Designing a minibinder against an archaeal universal stress protein

A phenylalanine set among leucines and a proline is the most distinctive residue of this site on our target, a universal stress protein from Archaea. Every structure and binding outcome here comes from a model's prediction, with nothing measured in the laboratory.

Target sequence: MKKVLIAIDGSDSSIKALDIGGKLAEKFGSELYLVHIARLGDFYDPILLGPEFTEVLESLKREGKDITDLLKEKGNKILKAGIARLGSGVPVAKEIVKLGNPAEGIIKTAEEEGVDIIVLGPHSKRKSLIMGSVAREVVELSPCSVLVAR

Starting binder sequence: SRLEILEEQFFNIVEILELYKELAKDSEDNKKKVDNLLKIFQSGNMDKYMKLRKKYLEEMPEEQKELFKKFKDFMEEFMELKKEKKKQ

Modelled complex:
């Protein structure tokens, strides 16, 4: 087990994935990869928001402000918090922030980096007794072993 | 469940609008525009939203009309299933 990928979103569920995935990587001497996917949903298109919002977008563009930059900044803060929680005894080989669909982004990252196992929580930010759609889809479609951290 | 899927999509829209509100924080005009739209989504009054967009919808290219129709269908289904859950 050479490469471990932990998917995190800042939720309580992803904190458990950090703890378990970090311990797994430590015990096997694995390279540890952290990924955060900033969700962009089907209805993200600015056209849905109407002409007054187009004025907002144009004003923000003139100020050099872009939502994708903010999403990446927030994603990086989530990853830095995860690294801090793991502590100095568990070095992180790579920190990855992507925009898009979480399940698809996690799977694609696992393929690109050639990881041996994906570790993620059973739920998204919403608390539920039922396994969330992201975890379910990753388990179904993953190219490698998946550990759902409870 | 179908309702859980629709709730995820709705909360993602709200999250995106909250991010735009954060980006717009240095302009009271921009902040008000984003906040008004956020209130419409959070209220669930999509009839008001779609009526305000009716003229705009008629003038846009067909591919963009499909996106509006898909969004309208999504919101109608979401609101209907949410009402059914409240009755339980």
């Amino acid at each position: 087990m050479k490469k471990v990928l932990i998917a995190i979103d800042g939720s309580d569920s992803s904190i458990k994935a950090l703890d378990i995935g970090g311990k797994l990587a430590e015990k096997f001497g694995s390279e540890l990869y952290l990924v955060h996917i900033a969700r962009l949903g089907d209805f993200y298109d600015p056209i849905l928001l109407g002409p007054e919002f187009t004025e907002v977008l144009e004003s923000l563009k003139r100020e050099g402000k872009d939502i994708t930059d903010l999403l990446k900044e927030k994603g990086n803060k989530i990853l830095k918090a995860g690294i801090a929680r793991l502590g100095s005894g568990v070095p992180v080989a790579k920190e990855i922030v992507k925009l898009g669909n979480p399940a698809e982004g996690i799977i694609k990252t696992a393929e690109e980096e050639g990881v041996d196992i994906i570790v993620l929580g059973p739920h998204s930010k919403r608390k539920s007794l039922i396994m969330g759609s992201v975890a379910r889809e990753v388990v179904e479609l993953s190219p490698c072993s998946v550990l759902v951290a409870r | 469940s179908r309702l859980e899927i629709l709730e995820e999509q709705f909360f993602n829209i709200v999250e995106i609008l909250e991010l735009y509100k954060e980006l717009a924080k240095d302009s009271e005009d921009n902040k008000k525009k984003v906040d008004n739209l956020l209130k419409i989504f959070q209220s669930g009054n999509m009839d008001k939203y779609m009526k305000l967009r009716k003229k705009y919808l008629e003038e846009m290219p067909e591919e963009q009309k499909e996106l509006f129709k898909k969004f309208k269908d999504f919101m109608e289904e979401f609101m209907e299933l949410k009402k059914e859950k409240k009755k339980q």

The binder has 88 residues and four helices. That phenylalanine, target F53, lies against binder Y20 and L37. Nearby are the target's greasy stretch from I47 to P51 and a loop carrying F43 and Y44, while K65, K74, K125 and R126 offer positive charges. Replacements always refer to the binder. Each mutant is built on and compared with the reference, the best design so far, initially the starting binder.

With E4D, Q9N, K33R and L37G, computed binding goes down sharply. Binder Q9 originally hydrogen-bonds to target D42, K33 pairs with target E55, and L37 rests on target F53. Glycine removes that last side chain and tends to loosen helices, a plausible cost, but the mutant cannot be placed reliably enough to check.

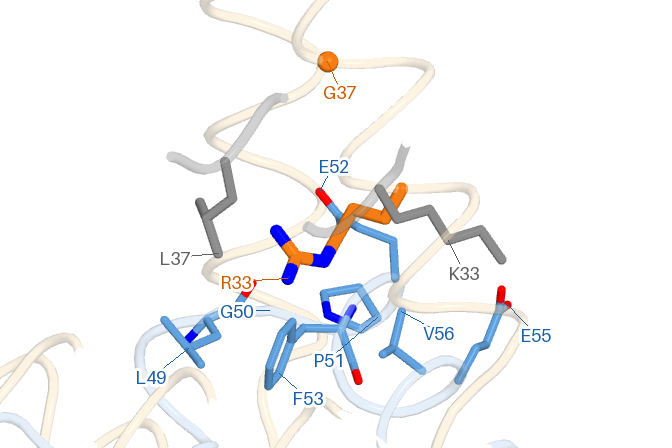
K33R and L37G near target F53, E55 and V56, overlaid on the reference pose, with old side chains gray, new ones orange and target residues blue. Here and below, any dashes link polar atoms that lie close in one sampled model; the text follows the consensus of the predictions, so the two can differ.

The combination E4R, E7H, I16T and R53K is predicted to be strongly deleterious. In the reference, binder I16 lies against target Y44 and I67, and R53 hydrogen-bonds to the backbone of target L49. Threonine is smaller and more polar than isoleucine and may suit that patch poorly, though the new binding mode is too uncertain to say.

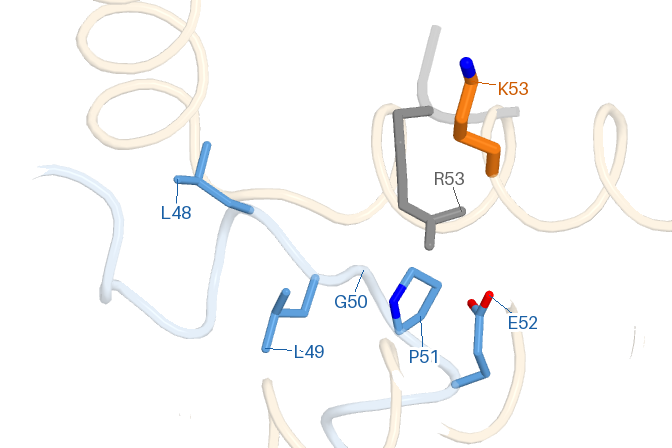
R53K beside target L49 and G50, overlaid on the reference pose.

Next come A24G, L37M and F71L, and predicted binding is much weaker. Binder A24 only grazes target L60, L37 meets target F53, and F71 covers target F43 and L48. Losing an aromatic ring and putting glycine in a helix could both hurt, but again no trustworthy pose emerges.

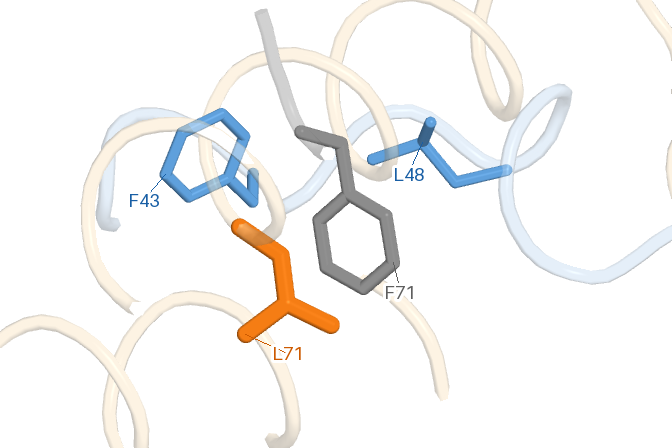
F71L near target F43 and L48, superimposed on the reference pose.

R53N, L67E and F68Y together raise computed binding. Binder N53 gives up arginine's backbone hydrogen bond and only brushes target L49 to P51. E67 and Y68 both stay against target L48, although 67 loses contact with target D45. Elsewhere, binder N12 and E15 form polar contacts with target R126. The local contacts do not explain the gain. All three replacements carry forward into the new reference.

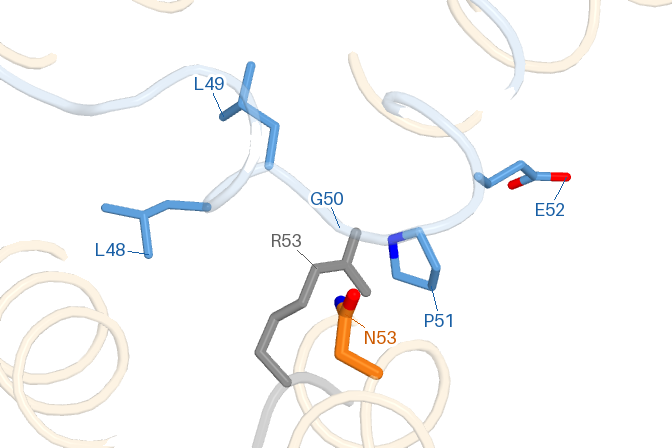
R53N beside target L49, G50 and P51.

Adding L19F, L37V, Y49F and Y56W is predicted to be beneficial. Binder F19 keeps target L71 and K74 but leaves I67, and V37 keeps target F53 but leaves L49. F49 trades a hydrogen bond to the backbone of target L48 for nonpolar contact with L49 and G50. Likewise, W56 drops a bond to the backbone of target I47 and spreads over L48, G50 and P51. This stretch may reward broad hydrophobic cover more than hydroxyl groups, though no replacement is isolated. This mutant becomes the reference.

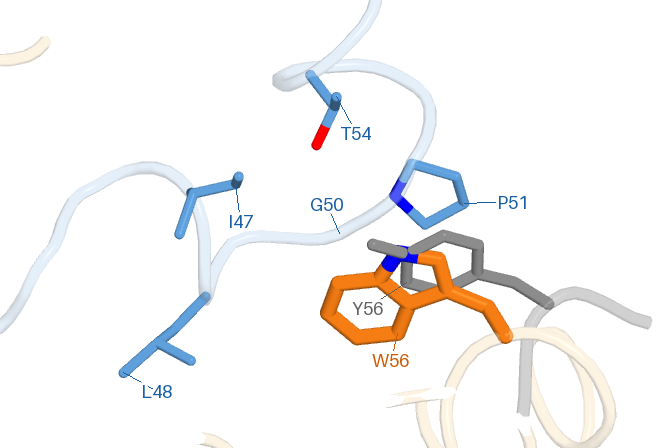
Y56W alongside target I47, L48, G50 and P51.

Computed binding falls with E15D, W56Y and E67L. The shorter binder D15 switches its salt bridge from target K125 to R126. Y56 hydrogen-bonds to target I47 and T54 but leaves L48, and L67 lacks the bond that E67 now makes to the backbone of target D45. Tyrosine's extra bonds are not enough to offset the losses in this mutant.

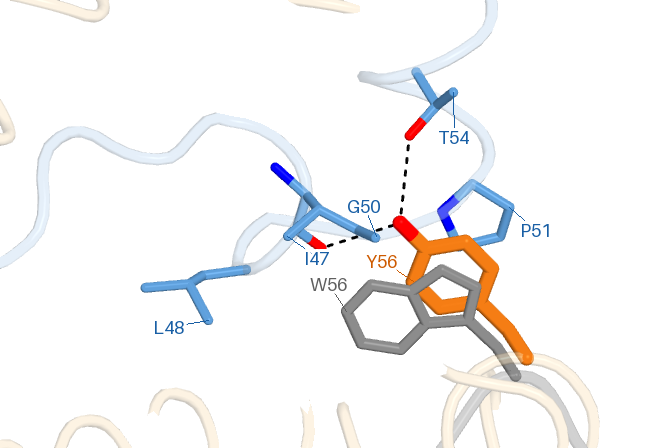
W56Y near target I47, L48 and T54.

F19A, N45D, F49Y and W56Y give weaker predicted binding. Alanine hardly reaches the target helix where binder F19 covers L71 and K74, and position 45 has no lasting contact either way. Both tyrosines recover their backbone hydrogen bonds at the expense of some hydrophobic contact, which may be a poor exchange.

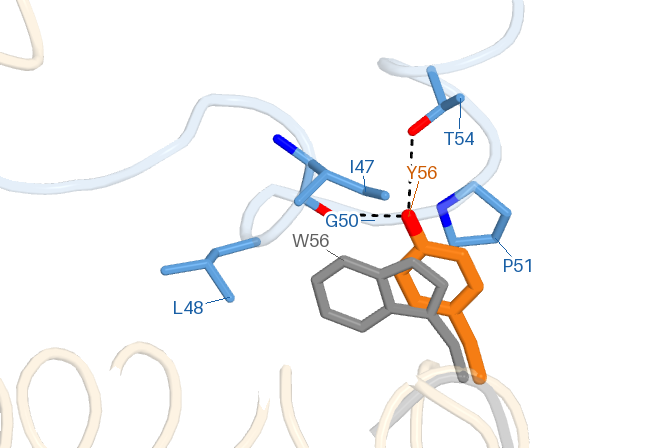
W56Y beside target L48, G50 and P51.

For I5G, E7I and N12Y, computed binding drops steeply. Binder I7 cannot keep the salt bridge from E7 to target R126, while the bulky Y12 touches target D42 as well as R39. Position 5 has no stable partner, but glycine may weaken its helix. The binder shifts, and its V37 loses target F53.

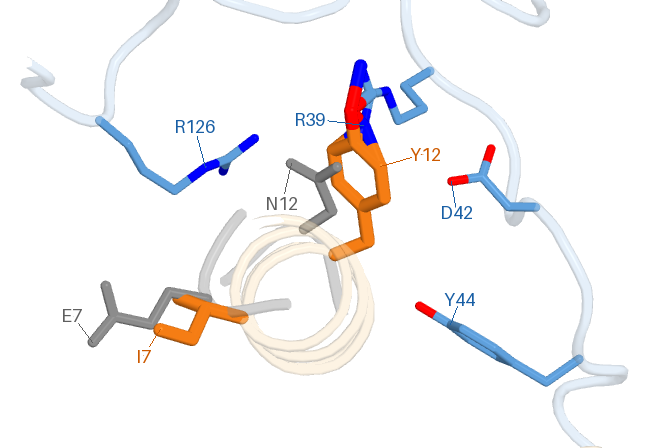
N12Y and E7I with target R39, D42 and R126.

The mutant carrying Y20K, Y68I and F74S is predicted to bind far more weakly. Binder Y20 normally nestles among target F53, L57, L60 and I67, F74 lies on target Y44, and Y68 skims target L48. A lysine charge among those nonpolar residues is a likely penalty, although there is no dependable pose to confirm it.

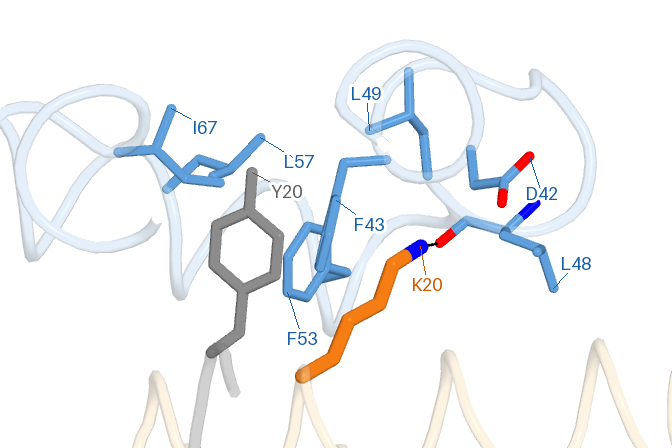
Y20K near target F53, L57 and I67.

E8K, F19A and W56Y are predicted to be deleterious. Binder K8 exchanges glutamate's hydrogen bonds with target S133 for a salt bridge to target E137. A19 again falls short of target L71, and Y56 again leaves target L48. The new charge pair apparently cannot make up for these losses.

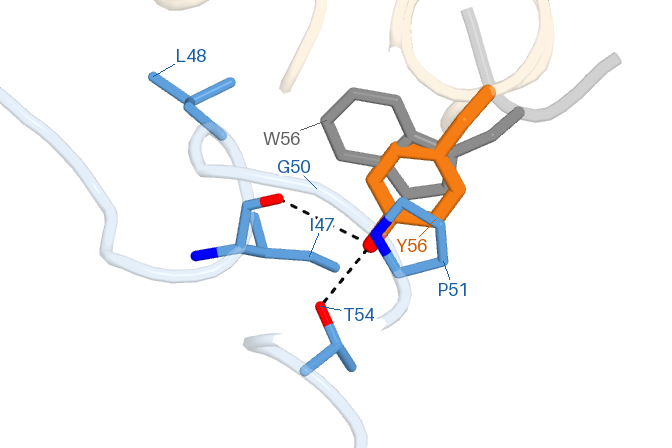
W56Y with target I47, P51 and T54.

With I5V, F11L and V37I, computed binding is essentially unchanged. Binder position 5 still has no regular partner, L11 stays on target R126 and adds a hydrogen bond through its own backbone, and I37 meets target F53 as valine does. These conservative replacements seem tolerated together, but the reference stays.

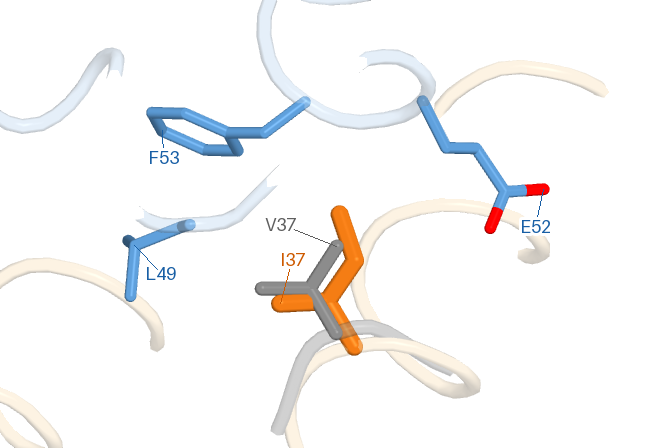
V37I next to target F53.

Predicted binding is far weaker after E4D, F19S, N53K and E67L. Binder D4 loses target I130. S19 hydrogen-bonds to target K74 but no longer covers L71. K53 moves from target P51 to L49 and the backbone of L48, and L67 gives up the bond to target D45. As with alanine, a small residue at 19 may leave too much surface uncovered.

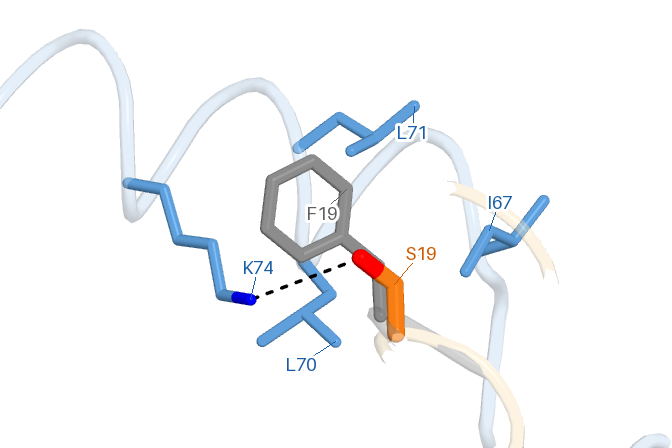
F19S near target L71 and K74.

E8L, A24V, E67L and F71V send computed binding down a long way. Binder L8 touches target I130 in place of bonding to S133, and V24 reaches target L60. L67 loses the bond to target D45, while V71 meets target L48 instead of Y44. The binder's salt bridges to target K65 and K125 also disappear, so the new greasy contacts may come at too high a polar cost.

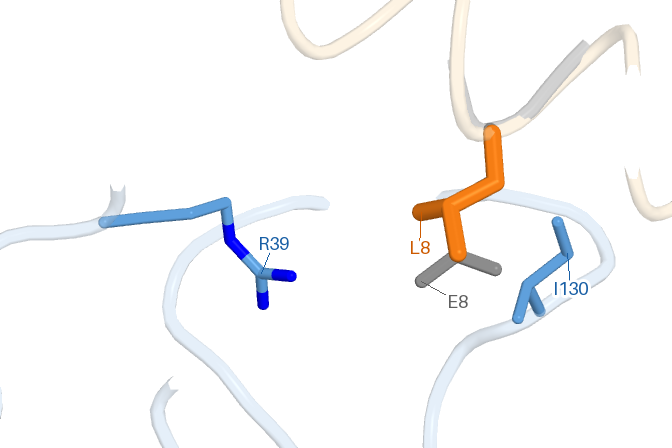
E8L near target R39 and I130, with the old binder overlaid on the new pose.

The set F11L, E22Q, K33L and F74L is predicted to be severely deleterious. Neutralizing binder 22 and 33 removes salt bridges to target K74 and E55. L74 loses target Y44, and here L11 loses target R126. Since F11L also appears in a neutral mutant, the other three replacements are likelier causes.

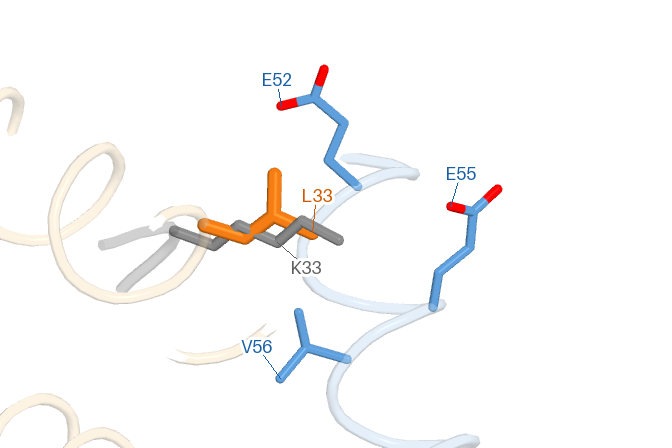
K33L beside target E52, E55 and V56.

Under K33N, W56Y and F74A, computed binding declines. Binder N33 keeps target E52 but loses V56 and the salt bridge to E55. Y56 again leaves target L48, and A74 scarcely reaches target Y44. Each side chain is smaller than before, so reduced coverage is a reasonable interpretation.

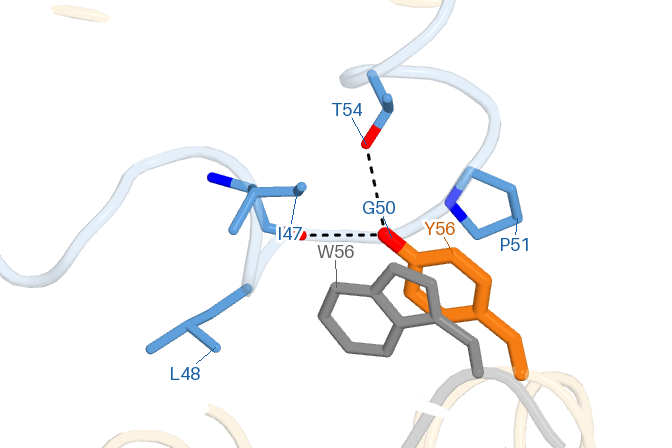
W56Y near target G50, P51 and T54.

F11M, K33R, Q64F and E67Y yield much weaker predicted binding. Binder M11 retains target R126, and R33 keeps the salt bridge to target E55. F64 gains target I47, while Y67 bonds to the backbone of target D42 and D45 and touches F43. Binder E8 loses its bond to the backbone of target S133, and L23 loses target K65 and D66. The richer local contacts do not account for so large a fall.

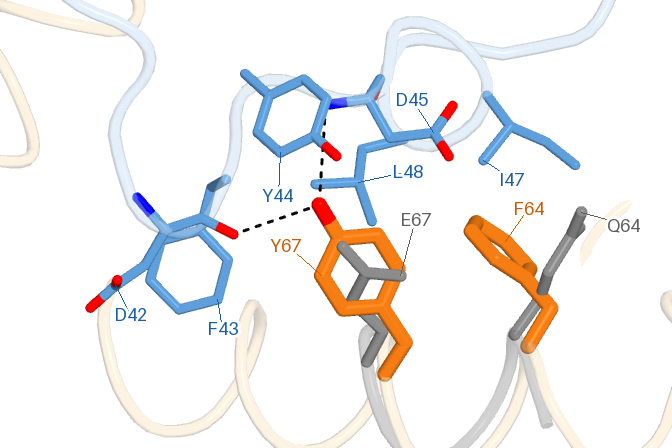
E67Y and Q64F with target F43, D45 and I47.

The best design overall therefore carries L19F, L37V, Y49F, R53N, Y56W, L67E and F68Y. Its modelled interface is confident, and its predicted binding is far stronger than the starting binder's.

Final binder sequence: SRLEILEEQFFNIVEILEFYKELAKDSEDNKKKVDNVLKIFQSGNMDKFMKLNKKWLEEMPEEQKEEYKKFKDFMEEFMELKKEKKKQ

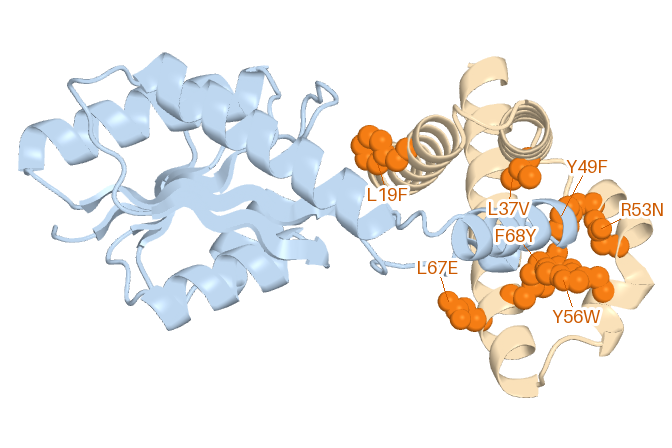
The whole final complex, with the target pale blue, the binder pale orange and side chains that differ from the start as orange spheres.

What does this target want? Because replacements come in groups, each preference is an inference. The predictions favor a hydrophobic center, with binder Y20 and L23 against target L60 and I67, and valine or isoleucine at 37 against target F53. They favor aromatic rings around it: binder F19 on target L71 and K74, F49 and W56 over target L48 to P51, and F71 and F74 on target Y44.

At the rim, the predictions favor binder acids at 7, 15, 22 and 26, facing target R126, K125, K74 and K65, and lysine at 33 facing target E55. Binder E8 and E67 supply hydrogen bonds to target S133 and D45, and asparagine suits binder position 53. The predictions argue against shrinking the aromatics at 19, 56, 71 and 74, placing a charge at 20, putting glycine in helices, and giving up the rim's salt bridges.